User: The target is bacterial ribosome-recycling factor: MVVDKKAILKDMRESMKKAVEHFKAEMTGIRAGRAHPALVENIKVDYYGAQTPIKQMGTISIPEPRQILISLWDKTAIKAVEKAIQASQLGVMPQVDGENIRITLPELTKERRVELSRLVKKYAEEARVAIRNIRRDVLDELKKQEKDSEISEDELRRLQDEIQEITNEYIEMVNKALEEKEKEILEG

The starting minibinder is: DNYIARLLEKLAKEGPYGREFARALDEFMRQNGLKSPEDFEPETFAKFIRWLNKNELAYLLQQ

Folding the sequences together gives this model.
Amino acid sequence: MVVDKKAILKDMRESMKKAVEHFKAEMTGIRAGRAHPALVENIKVDYYGAQTPIKQMGTISIPEPRQILISLWDKTAIKAVEKAIQASQLGVMPQVDGENIRITLPELTKERRVELSRLVKKYAEEARVAIRNIRRDVLDELKKQEKDSEISEDELRRLQDEIQEITNEYIEMVNKALEEKEKEILEG
Amino acid sequence: DNYIARLLEKLAKEGPYGREFARALDEFMRQNGLKSPEDFEPETFAKFIRWLNKNELAYLLQQ
Repeated sequence: MVVDKKAILKDMRESMKKAVEHFKAEMTGIRAGRAHPALVENIKVDYYGAQTPIKQMGTISIPEPRQILISLWDKTAIKAVEKAIQASQLGVMPQVDGENIRITLPELTKERRVELSRLVKKYAEEARVAIRNIRRDVLDELKKQEKDSEISEDELRRLQDEIQEITNEYIEMVNKALEEKEKEILEG
Repeated sequence: DNYIARLLEKLAKEGPYGREFARALDEFMRQNGLKSPEDFEPETFAKFIRWLNKNELAYLLQQ
């Protein structure tokens, strides 16, 4: 009895965790135009006969939210790196400044921001619905056990309170991830 | 003037990893039959950078 209740709550947490993880994975797949070293670090450059990723040719920094700065150790490679970036999927024209290469990502259009905002809000609602459905399934099982006298009315009430607290915890995780992504969309 | 030699000297003297850089530079030069930073050609510098990356020593290039 007591062990079964702990297992039920553990399984509920794991199911709710998977719903949050699924939502976060969907958020990672939505690109909002924010600069990150990952956008350029693995771009291959022909460097004296060897295909060489940019991360092995210099340092990459993010001085501003939509700007990538590449500082090459070997200045003779600047043209090769510039060419590789131009040929990449980024679709941007790098700017050369001495030994530095600057990439400014375009700001999202107003229309694209609205589109992305609607999409992330839809995914968040789907995650919250999944979490609430998990809560409902667990509560339905426990109500059956109470009707069958396998648990008391007092114990059902305690479990209902604990289940609601756990549910609120996972809903808040979705809401926080949504807020962070909406901020990224507004700043992109 | 030899731009590469000056860069190598700068990293050894003014870099945050100057002593470690100098040791790695000496080791690379010994392995490749180079007697001075002035012997570096552009291709030699590319080879050095690749050697540093292969040995997980590219952090020594930071300034």

All structures and binding outcomes here are computed predictions, not measurements.

True or false: the binder mutation Asn53Thr is predicted to favor binding.

Expert: False; it is predicted to disfavor binding. Asn53, in binder helix 3, rests against target Gln56 and hydrogen-bonds to its backbone. The variant cannot be placed reliably, perhaps because the shorter, branched threonine cannot reach that backbone. The starting design remains the template, the best design so far.

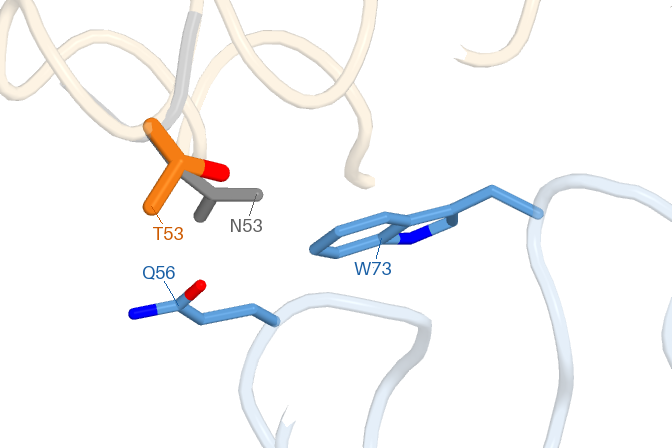
Asn53Thr is overlaid on the template's pose, with the old side chain gray, the new one orange and target Gln56 and Trp73 blue. Only one of the repeated predictions is pictured each time, with dashes for its possible hydrogen bonds; the discussion ignores those that don't recur across predictions.

User: What is the net effect of Tyr3Ser?

Expert: Essentially none is predicted, so the template stays. In binder helix 1, Tyr3 lies against target Lys75, whereas serine hydrogen-bonds to the backbone of target Trp73. Binder Leu7 gains contact with that tryptophan and Ile49 loses it, among other exchanges that may cancel out.

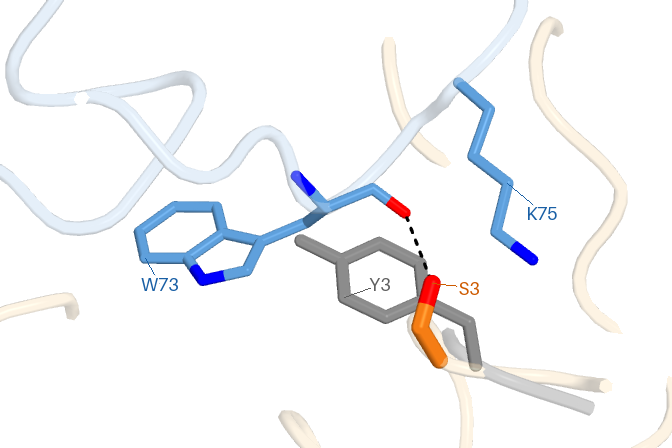
Tyr3Ser is shown near target Trp73 and Lys75, with the template overlaid on the new pose.

User: Is Ala46Phe with Ile49Trp a neutral change?

Expert: No, it is predicted to be detrimental. In binder helix 3, Ala46 sits against target Tyr47 and Tyr48, and Ile49 against target Trp73. No dependable binding mode emerges, possibly because two large rings crowd this aromatic surface.

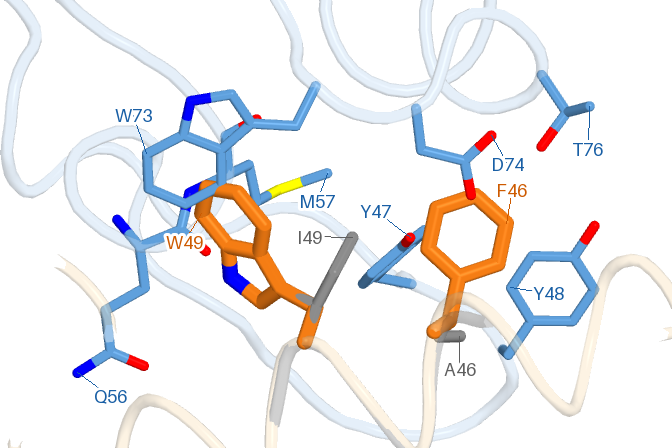
Ala46Phe and Ile49Trp are overlaid on the template's pose near target Tyr47, Tyr48 and Trp73.

User: Does Tyr3Ile with Ala58Leu strengthen binding?

Expert: No, predicted binding gets weaker. Binder Tyr3 meets target Lys75, and Ala58 in binder helix 4 meets target Trp73. The variant's placement is uncertain. Leucine may need more room than alanine leaves, but either mutation could be responsible.

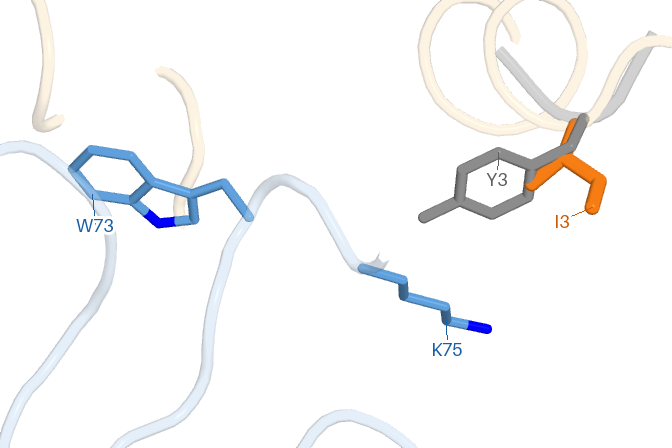
Tyr3Ile is overlaid on the template's pose beside target Trp73 and Lys75.

User: If we make Phe45Asn and Gln62Asn, do we lose affinity?

Expert: Yes, predicted affinity falls. Phe45 in binder helix 3 leans on target Asp74, while Gln62, in a binder loop, has no consistent target contact. The variant has no clear fit. Losing the ring is the likelier cause, though it is not isolated.

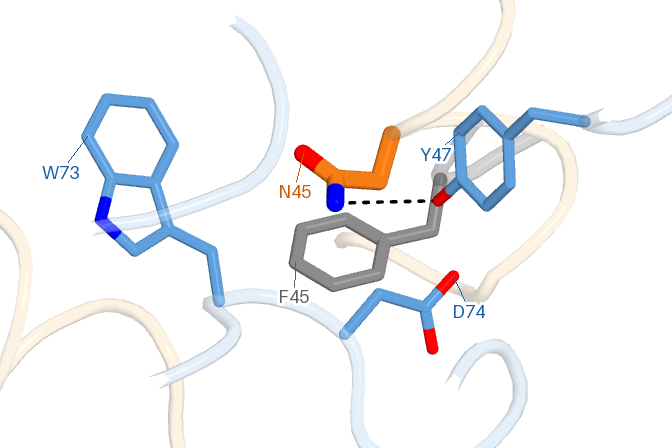
Phe45Asn is shown with target Tyr47, Trp73 and Asp74.

User: True or false: Tyr3Ser with Arg50Gln would favor binding.

Expert: True, by prediction, and this variant becomes the template. Binder Arg50 hydrogen-bonds to the backbone of target Tyr47; glutamine bonds to that of Tyr48 instead, still touching target Ala50. The binder shifts, bringing its Ser3 and Leu7 against target Trp73 and its Phe45 against target Tyr47. Since Tyr3Ser alone is neutral, the gain points to Arg50Gln, at least alongside serine. The shorter, uncharged amide may suit this backbone edge better.

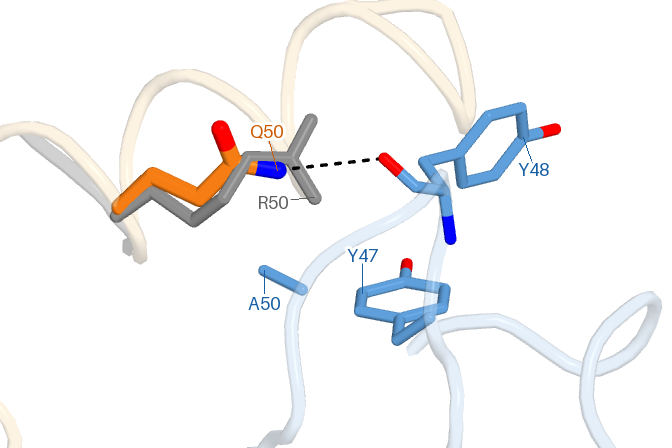
Arg50Gln is shown near target Tyr47, Tyr48 and Ala50, with the previous template overlaid on the new pose.

User: What is the net effect of Asn53Glu?

Expert: A large net loss in predicted binding. Binder Asn53 hydrogen-bonds to target Gln56, and with glutamate the complex becomes ill-defined. Glutamate is longer, charged and unable to donate a side-chain hydrogen bond. Together with the threonine result, this suggests that asparagine's reach and amide both matter.

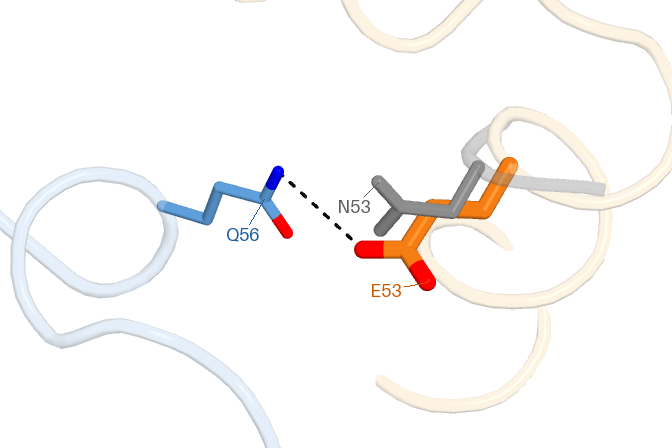
Asn53Glu is shown beside target Gln56.

User: Is Leu7Phe neutral as far as binding goes?

Expert: No, it is predicted to be beneficial, and it joins the template. Both side chains contact target Trp73 from binder helix 1. With phenylalanine, binder Ser3 gains a hydrogen bond to that tryptophan's backbone and binder Gln63 gains one to target Thr59, although binder Ile49 leaves target Tyr47. The benefit may come from this reseating as much as from the ring itself.

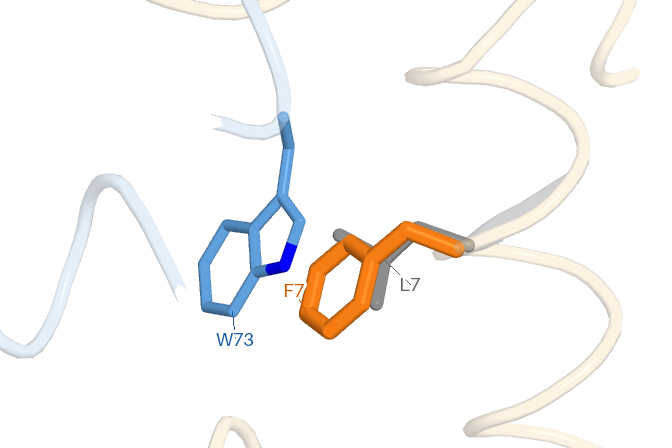
Leu7Phe is shown beside target Trp73.

User: Does Phe45Asn with Ile49Tyr strengthen binding?

Expert: No, modelled binding gets much weaker. Binder Phe45 now spans target Tyr47 and Trp73, and binder Ile49 touches target Gln56. The variant finds no convincing position. Asparagine probably cannot replace a ring between two aromatics, and tyrosine may add crowding.

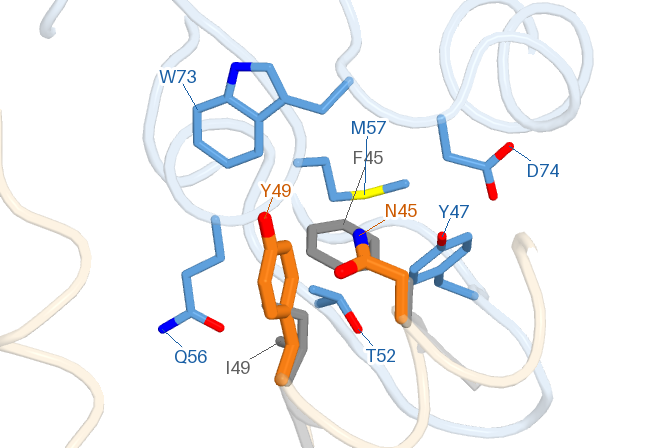
Phe45Asn and Ile49Tyr are overlaid on the template's pose near target Tyr47, Gln56 and Trp73.

User: If we make Glu43Trp and Leu61Ser, do we lose affinity?

Expert: Yes, computed affinity falls sharply. At binder position 43, tryptophan contacts target Tyr48 as glutamate does. In binder helix 4, Leu61 rests on target Gln56, which serine only grazes. That lost packing is a plausible cause, though the tryptophan may contribute.

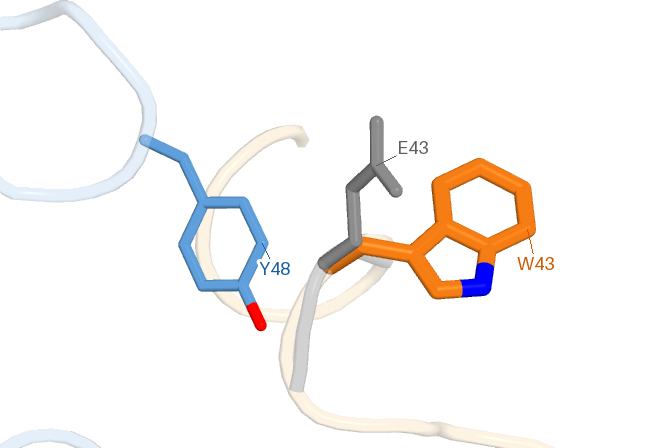
Glu43Trp is shown beside target Tyr48.

User: True or false: Glu43Ile with Ile49Asn would favor binding.

Expert: False; it is expected to disfavor binding strongly. Binder Glu43 meets target Tyr48 and binder Ile49 meets target Gln56, but the variant's contacts cannot be assigned reliably. Asparagine offers less nonpolar surface and suits helices poorly, which may matter, as may losing glutamate's charge.

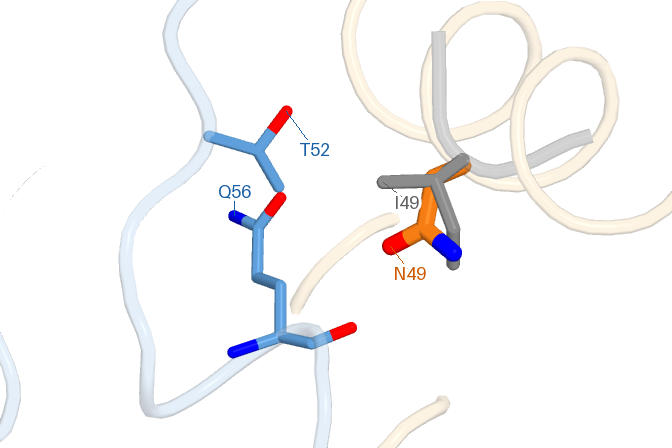
Ile49Asn is shown with target Thr52 and Gln56.

User: What is the net effect of Phe7Trp with Gln63Leu?

Expert: A predicted net loss. Binder Trp7 keeps the contact with target Trp73 and adds target Ser71. However, leucine cannot make the hydrogen bond from binder Gln63 to target Thr59, and hardly reaches that residue. Binder Gln50 also loses its bond to target Tyr48. The added packing apparently fails to compensate.

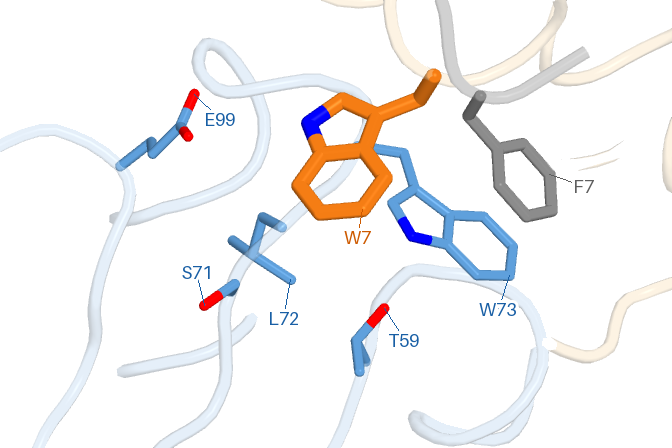
Phe7Trp is shown with target Thr59, Ser71 and Trp73.

User: Is Asp1Glu with Phe7Ala a neutral change?

Expert: No, it is computed to be beneficial, and both mutations enter the template. Binder residue 1 has no lasting target contact in either form. Ala7 still touches target Trp73, which binder Leu11 now reaches too, while binder Ser3 and Ile49 gain target Lys75 and Tyr47, respectively. Alanine may let the helix settle closer, but its effect is not isolated. Since phenylalanine outperforms leucine, size alone cannot explain this position.

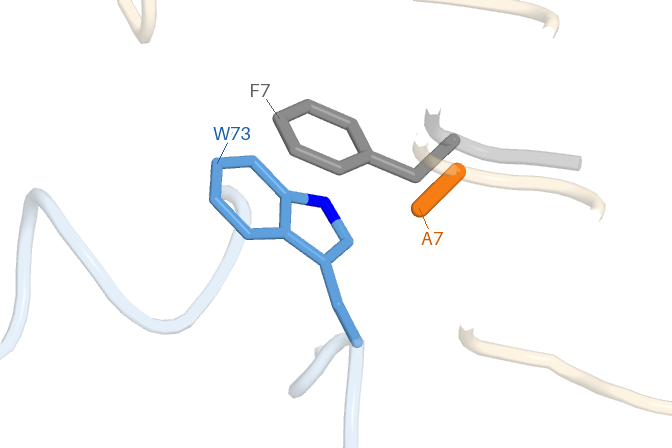
Phe7Ala is shown beside target Trp73.

User: Does Ser3Met with Ile4Val strengthen binding?

Expert: No, predicted binding gets far weaker. Binder Ser3 and the backbone of Ile4 both hydrogen-bond to the backbone of target Trp73. The replacements keep their respective contacts with target Lys75 and Asp74, but both bonds vanish, as does the one from binder Gln63 to target Thr59. Methionine lacks serine's hydroxyl, and either mutation might misalign the backbones.

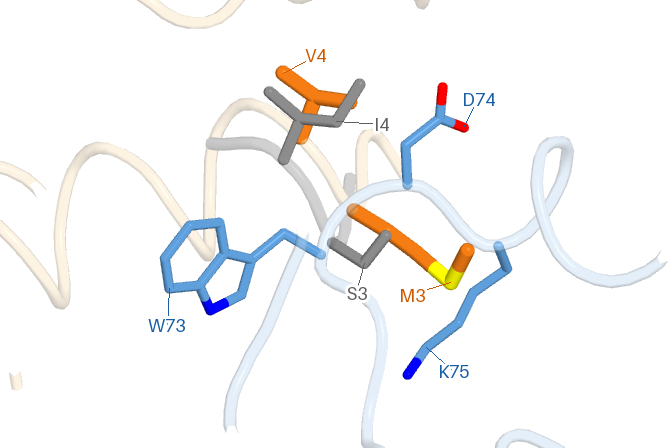
Ser3Met and Ile4Val are shown with target Trp73, Asp74 and Lys75.

User: If we make Ile4Tyr and Gln63Ser, do we lose affinity?

Expert: Yes, expected affinity drops steeply. Binder Ile4 engages target Trp73 and Asp74, and binder Gln63 bonds to target Thr59. With both changed, no trustworthy arrangement appears. Tyrosine may be too bulky, serine too short, or both.

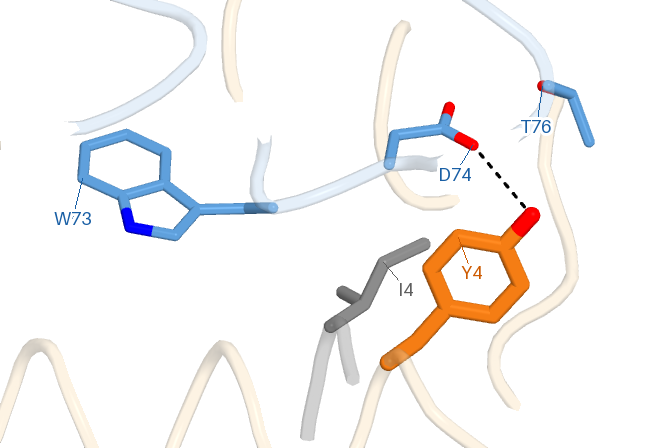
Ile4Tyr is shown with target Trp73, Asp74 and Thr76.

User: True or false: Ile4Val with Glu43Phe would favor binding.

Expert: False; the prediction is weaker binding. Binder positions 4 and 43 still touch target Asp74 and Tyr48, respectively. Yet Val4 lacks isoleucine's backbone bond to target Trp73, and binder Gln63 loses its bond to target Thr59. Both valine variants share these losses, which implicates valine without isolating it.

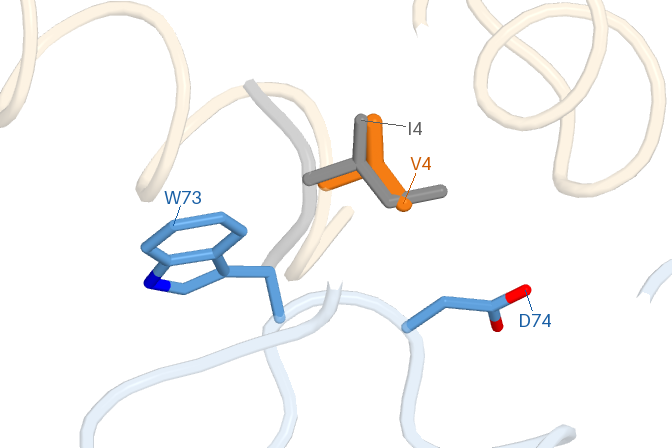
Ile4Val is shown with target Trp73 and Asp74.

User: What is the net effect of Ala7Pro with Leu61Lys?

Expert: A large loss in modelled binding. Binder Ala7 and Leu61 both touch target Trp73, and Leu61 also meets target Gln56. The variant has no well-defined placement. Proline may distort helix 1, and lysine would put a charge where leucine supplies nonpolar packing.

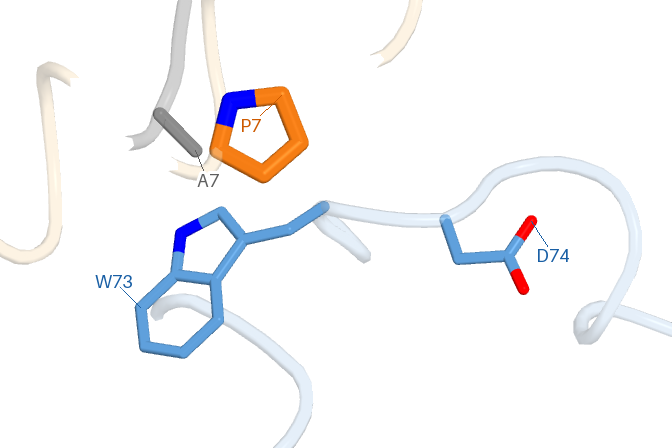
Ala7Pro is overlaid on the template's pose near target Trp73 and Asp74.

User: Is Pro42Met with Phe45Leu neutral?

Expert: No, it is predicted to be highly detrimental. Binder Pro42 nestles against target Tyr48 and Asp74, and binder Phe45 against target Tyr47 and Trp73. The variant's position is unresolved, perhaps because these contacts need proline's compact rigidity, phenylalanine's flat ring, or both.

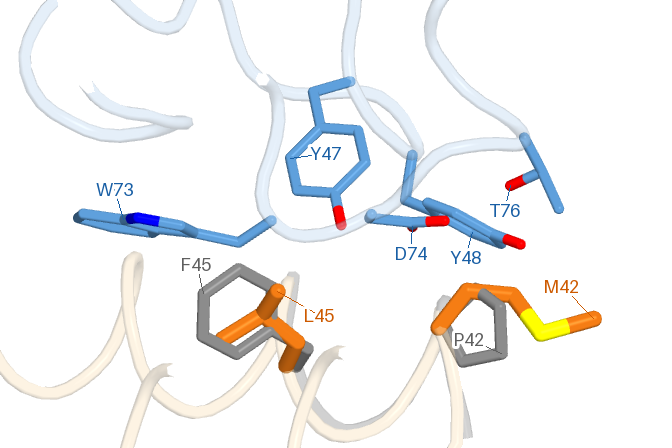
Pro42Met and Phe45Leu are shown with target Tyr47, Tyr48, Trp73 and Asp74.

User: Which design ranks best overall?

Expert: The one carrying Asp1Glu, Tyr3Ser, Leu7Ala and Arg50Gln, which is predicted to bind far better than the start: ENSIARALEKLAKEGPYGREFARALDEFMRQNGLKSPEDFEPETFAKFIQWLNKNELAYLLQQ

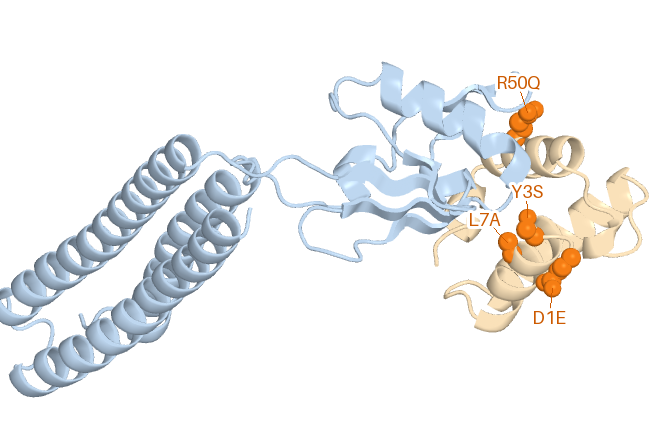
The whole complex shows the target in pale blue and the binder in pale orange, with side chains that differ from the start as orange spheres.

User: What does this target want from a binder?

Expert: The predictions favor close packing around target Trp73, Tyr47 and Tyr48, bordered by hydrogen bonds. In binder helix 1, that means Ser3's small hydroxyl and Ile4's backbone bonding to the backbone of target Trp73, with nonpolar Ala7 and Leu11 against that residue. In binder helix 3, compact Pro42, polar Glu43, aromatic Phe45, small Ala46 and aliphatic Ile49 cover the target tyrosines, and neutral Gln50 meets target Ala50. Binder Leu61 supplies nonpolar contact with target Gln56 and Trp73, while the amides of binder Asn53 and Gln63 bond to target Gln56 and Thr59, respectively.

The predictions disfavor threonine or glutamate at binder position 53. Less certainly, because the mutations come in pairs, they disfavor replacing Ile4 or Phe45, large rings at 46 and 49, hydrophobic residues at 43, polar ones at 49 or 61, proline at 7, and giving up the hydrogen bonds at 3 and 63.